Nanobody substitutions against a bacterial bleomycin resistance protein

The target was a bacterial bleomycin resistance protein: MSAVLHPAIPILRIFDVDKAKEFYLDFLGFALDWEHRFTPDLPLYVQISRGGVTLHLSEHYGDGTPGSAVYIKVDNIGGFLRELHDKKARFARPDPNDQDVSINDPFGNILRFDGSRD

The starting nanobody, numbered sequentially rather than by an antibody scheme, was: QVQLVESGGGLAQAGGSLRLSCAASGRSVSSLDMAWFRQPPGKEREFVAAGYAISGNTYYADSVKGRFTISRDNAKNTVYLQMNSLKPEDTAVYYCAAILGGSASADSDGDYWGQGTQVTVSS

The two are predicted to dock like this:
């Protein structure tokens, strides 16, 4: 049986758990799948997901480079941008009529959402 | 299921060294976040060291920094705790613990623990 690769899971570097949760969970609508640290004073490692997208967020140095970019295709980009627009969050307020958006997280990571068809 | 078996404990003199081993089965140590904890006599279990699979980062309790080193040997599927400059206050039962690290799986079983190995450091 040939090896089977599954979709990649980007690991993004974060520096503040509360700000990361505000941005990724509250604003972008990702769900928290799990988080891990052996003791409370160690760096946190988190899996989040929404639809077909899974990301890891890491406070560990060496995980991910600050300023990394992730490109995400979106079905119904207008609905997604309207969702973000209506939240009135300080992070971004995109025009719901756009076909794409680039949004920086609080740590300099770049999320590019694209509704164009293949 | 992951099973962990500690070994390498025993008697040491202050200033001496010991190396603890944690042999894993059921999963490769290359996919596990591993930690060492210890329970001193009459006290609660406390964190000693951790090594993370994806990042390769290691972390240590302040009381052992510079004296203890966590490492792994993938060929032997074993994690080590090298303990140098031992002190009587290092006397404890040492436990290794593991969790599936860096690679989320629907089958994650939570934390796994060994049975412990006694370390006794005489003055």
């Amino acid at each position: 049986m040939s090896a089977v690769l599954h979709p990649a899971i980007p690991i993004l570097r974060i520096f503040d758990v509360d700000k990361a949760k505000e941005f990724y969970l509250d604003f972008l609508g990702f769900a928290l799948d799990w988080e891990h640290r052996f003791t409370p004073d160690l760096p946190l490692y988190v899996q989040i997901s929404r639809g077909g997208v899974t990301l890891h967020l890491s406070e560990h140095y060496g995980d991910g480079t600050p300023g990394s970019a992730v490109y995400i295709k979106v079905d119904n980009i207008g609905g997604f941008l309207r969702e973000l627009h209506d939240k009135k969050a300080r992070f971004a307020r995109p025009d719901p009529n756009d076909q794409d958006v680039s949004i920086n997280d609080p740590f300099g990571n770049i999320l590019r959402f694209d509704g164009s068809r293949d | 299921q992951v099973q962990l078996v500690e070994s390498g404990g025993g008697l040491a003199q202050a200033g001496g060294s010991l190396r603890l081993s944690c042999a894993a089965s059921g999963r490769s140590v290359s996919s596990l976040d591993m930690a060492w904890f210890r329970q001193p006599p009459g006290k609660e279990r406390e964190f000693v060291a951790a090594g993370y699979a994806i990042s390769g980062n290691t972390y240590y309790a302040d009381s052992v920094k510079g004296r203890f080193t966590i490492s792994r040997d993938n060929a032997k599927n074993t994690v080590y705790l090298q303990m140098n400059s031992l002190k009587p206050e290092d006397t404890a039962v040492y436990y290794c613990a593991a969790i599936l690290g860096g690679s989320a799986s629907a089958d994650s079983d939570g934390d796994y623990w060994g049975q412990g190995t006694q370390v006794t450091v005489s003055s």

All structures and binding effects described here were computed, not measured.

The first candidate had glutamine in place of the binder's Asp33 (CDR1) and glycine in place of Ser103 (CDR3). In simulations it bound more favorably than the starting design and became the parent, the best design so far. Gln33 still lay against target Phe38, position 103 shifted from grazing target His56 to grazing Trp34, and binder Ile54 gained target Tyr45. A neutral amide may suit an aromatic neighbor better than a charge, but neither substitution was isolated.

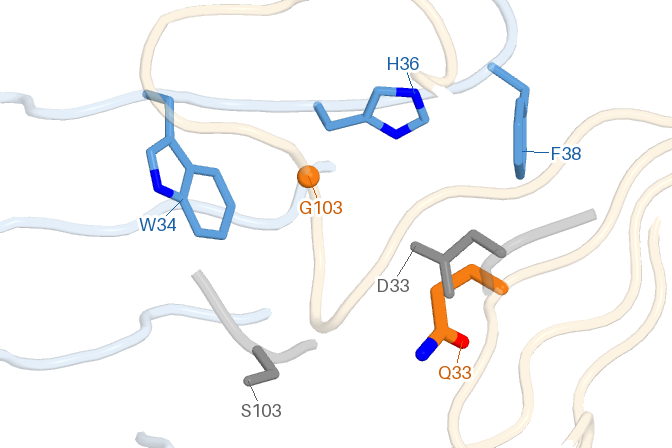
Gln33 and Gly103 near target Trp34, His36 and Phe38, with old side chains gray, new ones orange and target residues blue. Only one of the repeated predictions is pictured each time, with dashes for its possible hydrogen bonds; the discussion ignores those that don't recur across predictions.

The next candidate had alanine in place of Met34 (CDR1) and, in CDR3, valine in place of Ile99, leucine in place of Gly101 and tyrosine in place of Asp111. It was predicted to bind better and became the parent. Positions 34 and 99 kept their contacts. Positions 101 and 111, previously idle, now covered target rings: Leu101 met Trp34, His36 and Tyr45, and Tyr111 met His36 and Phe38. Binder Tyr52 also gained a hydrogen bond to target His36. Burying these rings plausibly helped.

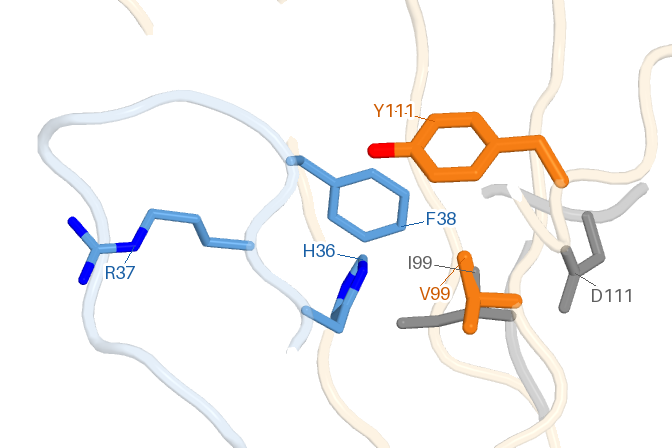
Val99 and Tyr111 with target His36, Arg37 and Phe38.

With leucine in place of Ile54 (CDR2) and proline in place of Gly102 (CDR3), the modelled binder gripped about as tightly, and the parent stayed. Leu54 kept target Asp63 and traded Tyr45 for Ile11, while Pro102 rested on target Trp34, which glycine had only brushed.

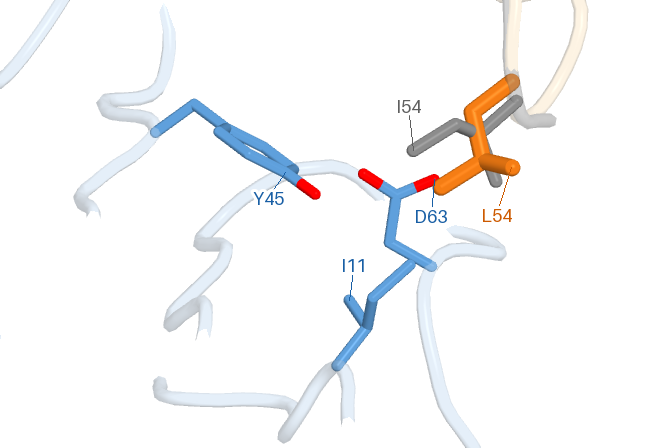
Leu54 with target Ile11, Tyr45 and Asp63.

Glutamate in place of Ser55 (CDR2), with valine in place of Tyr111, was expected to weaken binding, and was dropped. Ser55 had touched target Gly62 and hydrogen-bonded to Asp63, and Tyr111 had covered target His36 and Phe38. Neither replacement held a steady contact. Glutamate was perhaps repelled by Asp63, and valine too short to reach the rings.

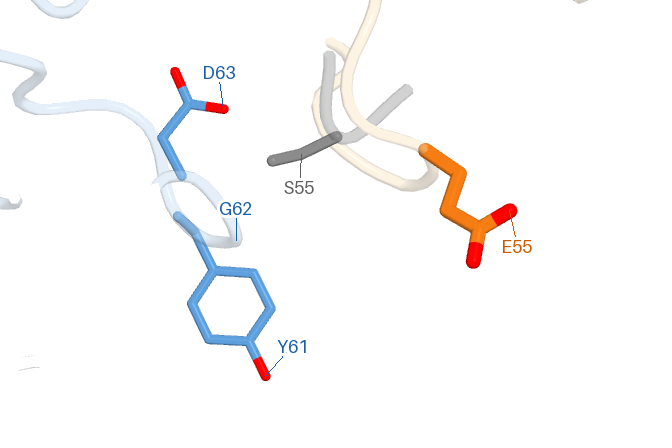
Glu55 with target Tyr61, Gly62 and Asp63.

Carrying methionine in place of Ala34 and phenylalanine in place of Asn57 (CDR2), the binder was greatly impaired in predicted binding, so the parent stood. Position 34 only grazed target Phe38 either way. Asn57 had hydrogen-bonded to the backbone of target Tyr61, whereas phenylalanine, lacking a polar group, merely leaned on that residue. This was the likelier cost.

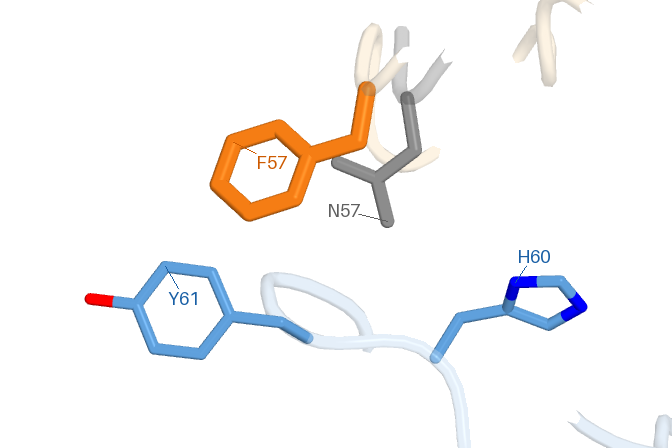
Phe57 with target His60 and Tyr61.

Another candidate had proline in place of Ala34, glycine in place of Ala50, arginine in place of Tyr59 (both CDR2) and asparagine in place of Gly102. It was predicted to be strongly affinity-reducing and was discarded. No reliable complex emerged, so its contacts were unknown. In the parent, Ala50 had touched target Phe38, and Tyr59 had lain against target Leu42, Pro43 and His60, hydrogen-bonding to the histidine.

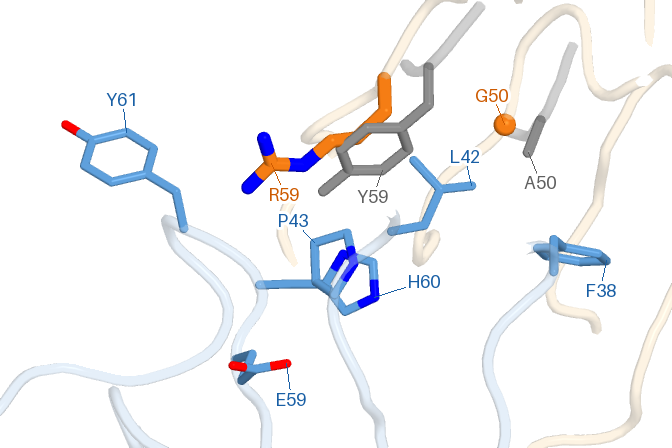
Arg59 and Gly50 with target Phe38, Leu42, Pro43, Glu59, His60 and Tyr61.

Glutamate in place of Tyr52 (CDR2) and asparagine in place of Tyr59 gave far less favorable simulated binding, and the parent remained. The binder could not be placed with confidence. Tyr52 had contacted target His36, Phe38 and His60, and smaller polar side chains probably could not replace the broad surfaces of both tyrosines.

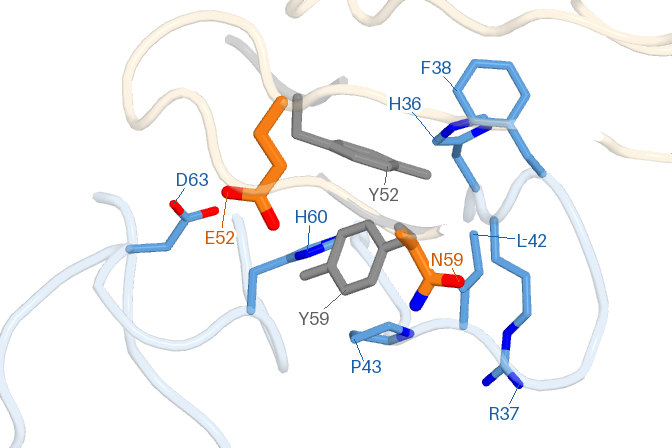
Glu52 and Asn59, overlaid on the parent's pose, with target His36, Arg37, Phe38, Leu42, Pro43, His60 and Asp63.

The candidate with arginine in place of Ala35 (CDR1) and glutamate in place of Asn57 was predicted to bind far worse and was set aside. Its position on the target was uncertain. Arginine may have crowded target Phe38, which Ala35 had touched, and glutamate cannot donate a hydrogen bond to the target backbone as asparagine can.

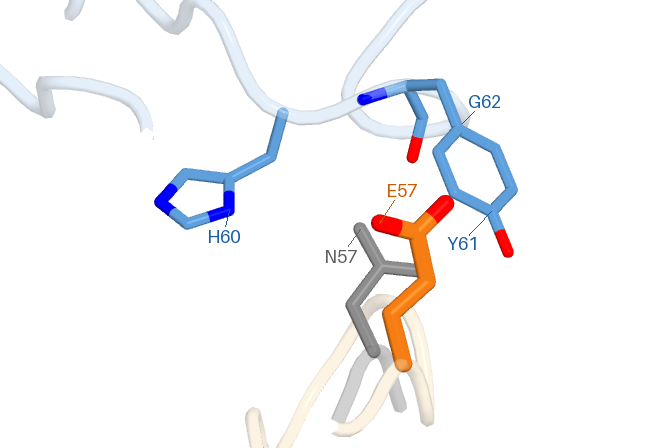
Glu57, overlaid on the parent's pose, with target His60, Tyr61 and Gly62.

With isoleucine in place of Gln33 and tryptophan in place of Ile54, the computed grip was much looser, and neither was kept. Ile33 still met target Phe38. Trp54 retained target Tyr45 and Asp63 and added a hydrogen bond to the latter, while binder Ser55 lost its own. These contacts did not explain so large a drop.

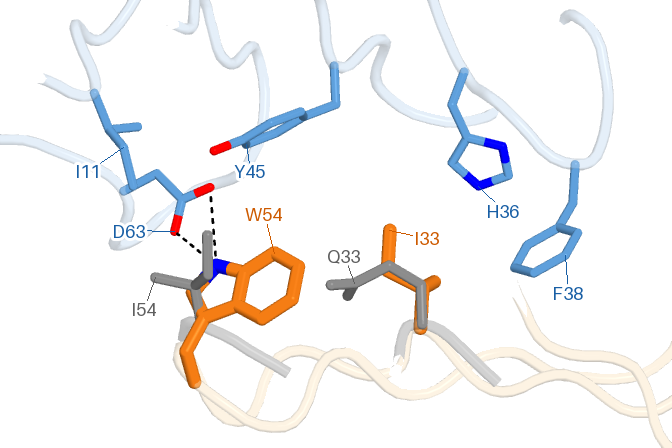
Trp54 and Ile33 with target Ile11, His36, Phe38, Tyr45 and Asp63.

Leucine in place of Ala35 and tyrosine in place of Val99 were expected to weaken binding, leaving the parent in place. Leu35 touched target Phe38, but Tyr99 kept only target His36, and the binder's framework residues Phe37 and Phe47 lost Phe38. Although binder Tyr59 now reached that ring, the added bulk seemed to have disturbed its pocket.

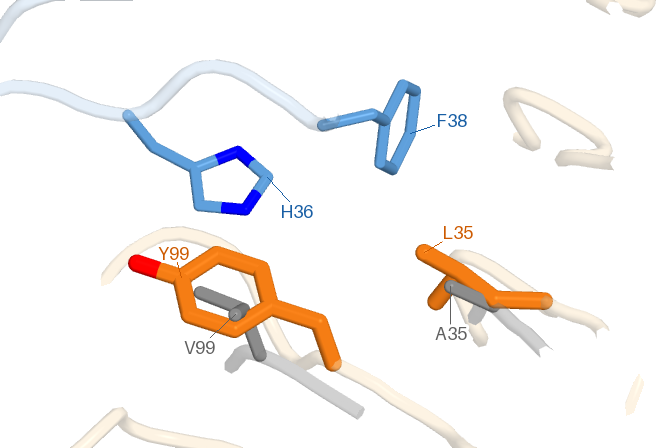
Tyr99 and Leu35 with target His36 and Phe38.

Carrying threonine in place of Ala50 and arginine in place of Tyr59, the binder was severely impaired in predicted binding and was not retained. No dependable arrangement was found. Threonine may have crowded target Phe38, and charged, flexible arginine was probably a poor partner for target Leu42 and Pro43.

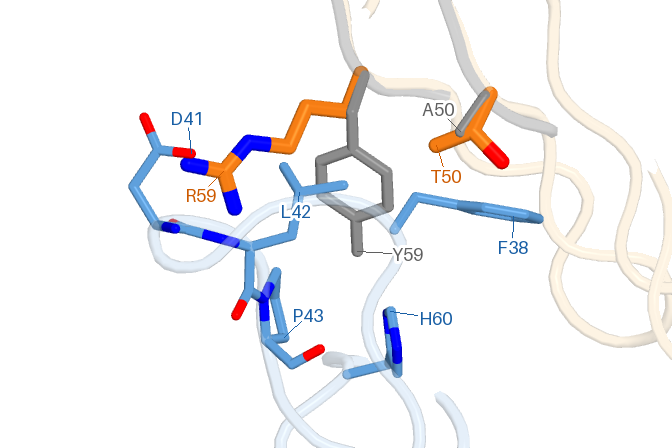
Arg59 and Thr50, overlaid on the parent's pose, with target Phe38, Asp41, Leu42, Pro43 and His60.

Aspartate in place of Tyr52, with arginine in place of Asn57, was computed to be sharply affinity-reducing, so the parent stayed. The complex could not be modelled confidently. The pair removed both the ring beside target His36, Phe38 and His60 and the amide bonded to target Tyr61; either loss could have mattered.

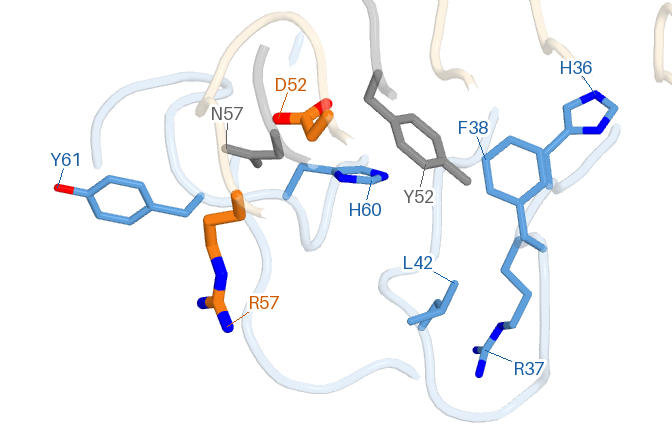
Asp52 and Arg57 with target His36, Arg37, Phe38, Leu42, His60 and Tyr61.

The next candidate had aspartate in place of Gln33, leucine in place of Ile54, proline in place of Gly102 and glycine in place of Ala106 (CDR3). In simulations it bound about as favorably as the parent, which was kept. Asp33 added a hydrogen bond to target His36, Leu54 held only target Asp63, Pro102 met target His56, and position 106 stayed out of contact. Binder Tyr52 and Ser55 lost their hydrogen bonds to target His36 and Asp63, suggesting that neither bond was indispensable.

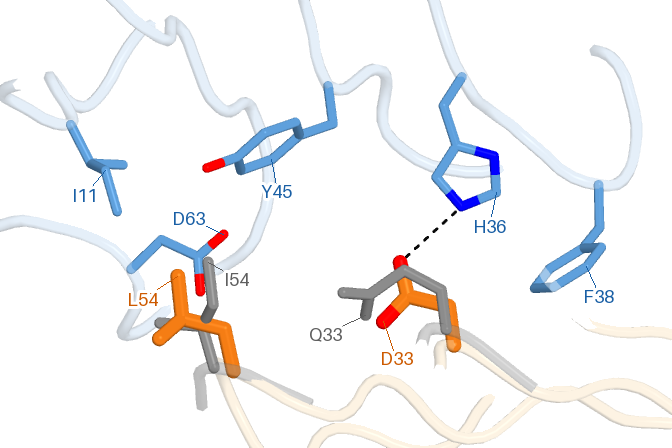
Leu54 and Asp33 with target Ile11, His36, Phe38, Tyr45 and Asp63.

The candidate with isoleucine in place of Ser31 (CDR1) and aspartate in place of Gln33 was predicted to bind far worse and was dropped. Position 31 made no steady contact before or after. Asp33 again bonded to target His36, and binder Tyr52 and Ser55 again lost their bonds. With contacts so like the preceding candidate's, the difference remained unexplained.

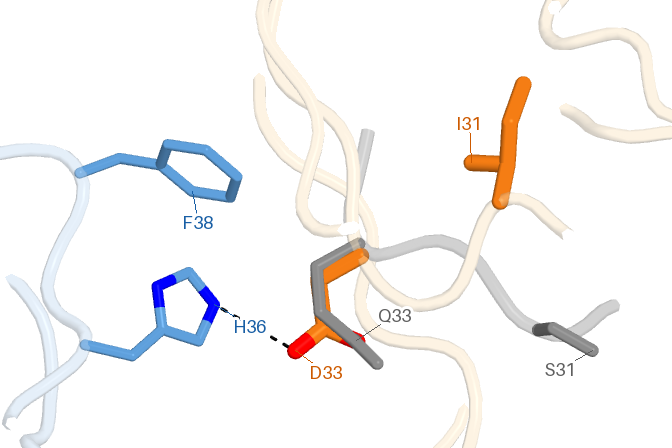
Asp33 and Ile31 with target His36 and Phe38.

With tryptophan in place of Gln33, tyrosine in place of Ala50, alanine in place of Tyr52 and valine in place of Asn57, the modelled grip was far weaker, and the parent stood. Trp33 and Tyr50 spread widely, both reaching target Phe38 and His60. However, Ala52 kept only His60, Val57 lost the backbone bond to target Tyr61, and binder Tyr59 lost its bond to His60. The new rings apparently could not compensate.

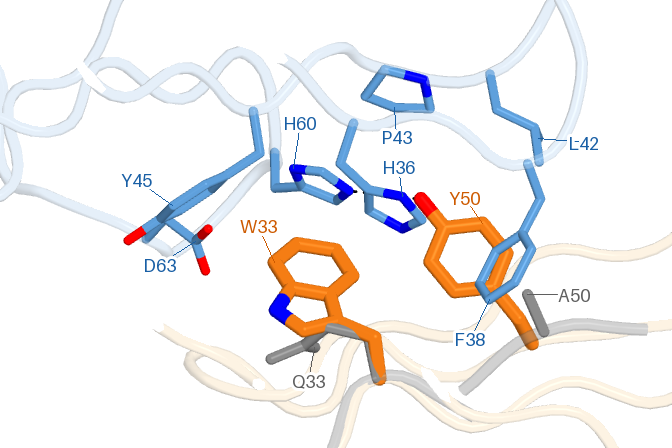
Trp33 and Tyr50 with target His36, Phe38, Leu42, Pro43, Tyr45, His60 and Asp63.

Threonine in place of Ser55 and tyrosine in place of Asn57 were expected to weaken binding greatly, and were discarded. Thr55 kept target Gly62 but lost the bonds to Asp63, Tyr57 touched target Tyr61 without bonding to its backbone, and binder Tyr52 left target His36 and Phe38 for Asp63. Asn57 may have helped hold CDR2 in register.

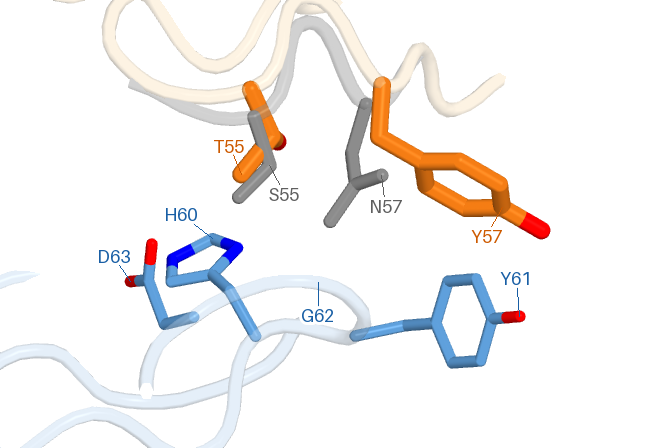
Thr55 and Tyr57 with target His60, Tyr61, Gly62 and Asp63.

Carrying leucine in place of both Ile54 and Asp109 (CDR3), the binder improved in predicted binding and became the parent. Asp109 had made no steady contact, whereas Leu109 lay against target Trp34 and His36, and binder Tyr111 gained a hydrogen bond to His36. Leu54 kept target Asp63 but lost Tyr45. Since Leu54 had appeared in two neutral candidates, the new nonpolar contact at 109 was the likelier cause.

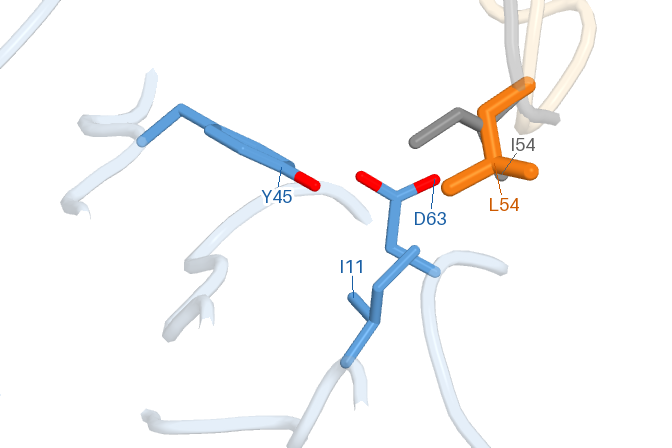
Leu54 with target Ile11, Tyr45 and Asp63.

Tyrosine in place of Leu54, with serine in place of Asp107 (CDR3), was predicted to be roughly affinity-neutral, and the parent stayed. Tyr54 lost contact with target Asp63, suggesting that it had contributed little. Position 107 only skimmed target Asp33 and, as serine, Trp34.

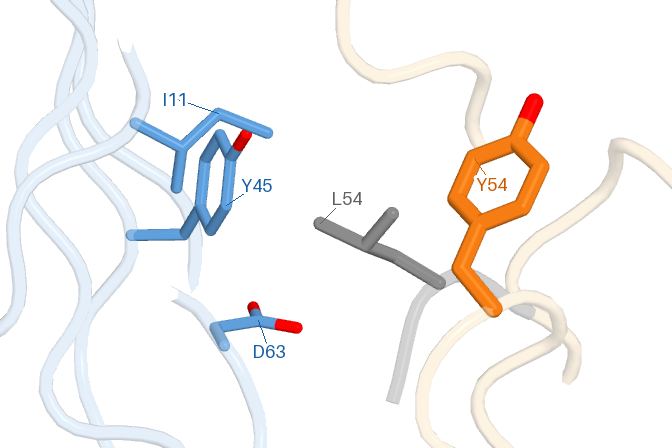
Tyr54 with target Ile11, Tyr45 and Asp63.

The best design overall was therefore the one that introduced Leu109: QVQLVESGGGLAQAGGSLRLSCAASGRSVSSLQAAWFRQPPGKEREFVAAGYALSGNTYYADSVKGRFTISRDNAKNTVYLQMNSLKPEDTAVYYCAAVLLGGASADSLGYYWGQGTQVTVSS

It carried Gln33, Ala34, Leu54, Val99, Leu101, Gly103, Leu109 and Tyr111, and was predicted to bind far better than the start, with moderate confidence in the interface.

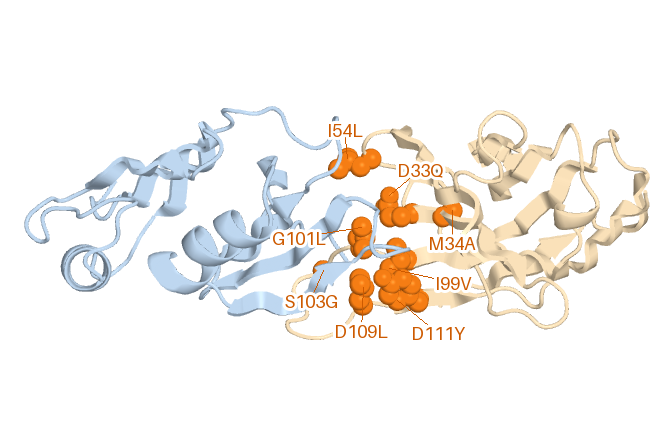
The final complex, with the target pale blue, the binder pale orange and side chains that differ from the start as orange spheres.

The predictions favored a binder that enclosed target Phe38 with compact Ala35, Ala50 and Val99, alongside Gln33 and aromatic Phe37, Phe47 and Tyr52. They favored covering the target's Trp34 and His36 from CDR3, with leucines at 101 and 109 and tyrosine at 111. In CDR2 they favored Tyr52 against target His36 and His60, Tyr59 against target Leu42, Pro43 and His60, and Asn57 bonded to the backbone of target Tyr61. Binder positions 54, 102 and 107 tolerated some variation. They disfavored bulk at 35, 50 and 99, replacement of Tyr52, Asn57 or Tyr59, and an acidic side chain at 55 near target Asp63, although each of these was tried only alongside other substitutions.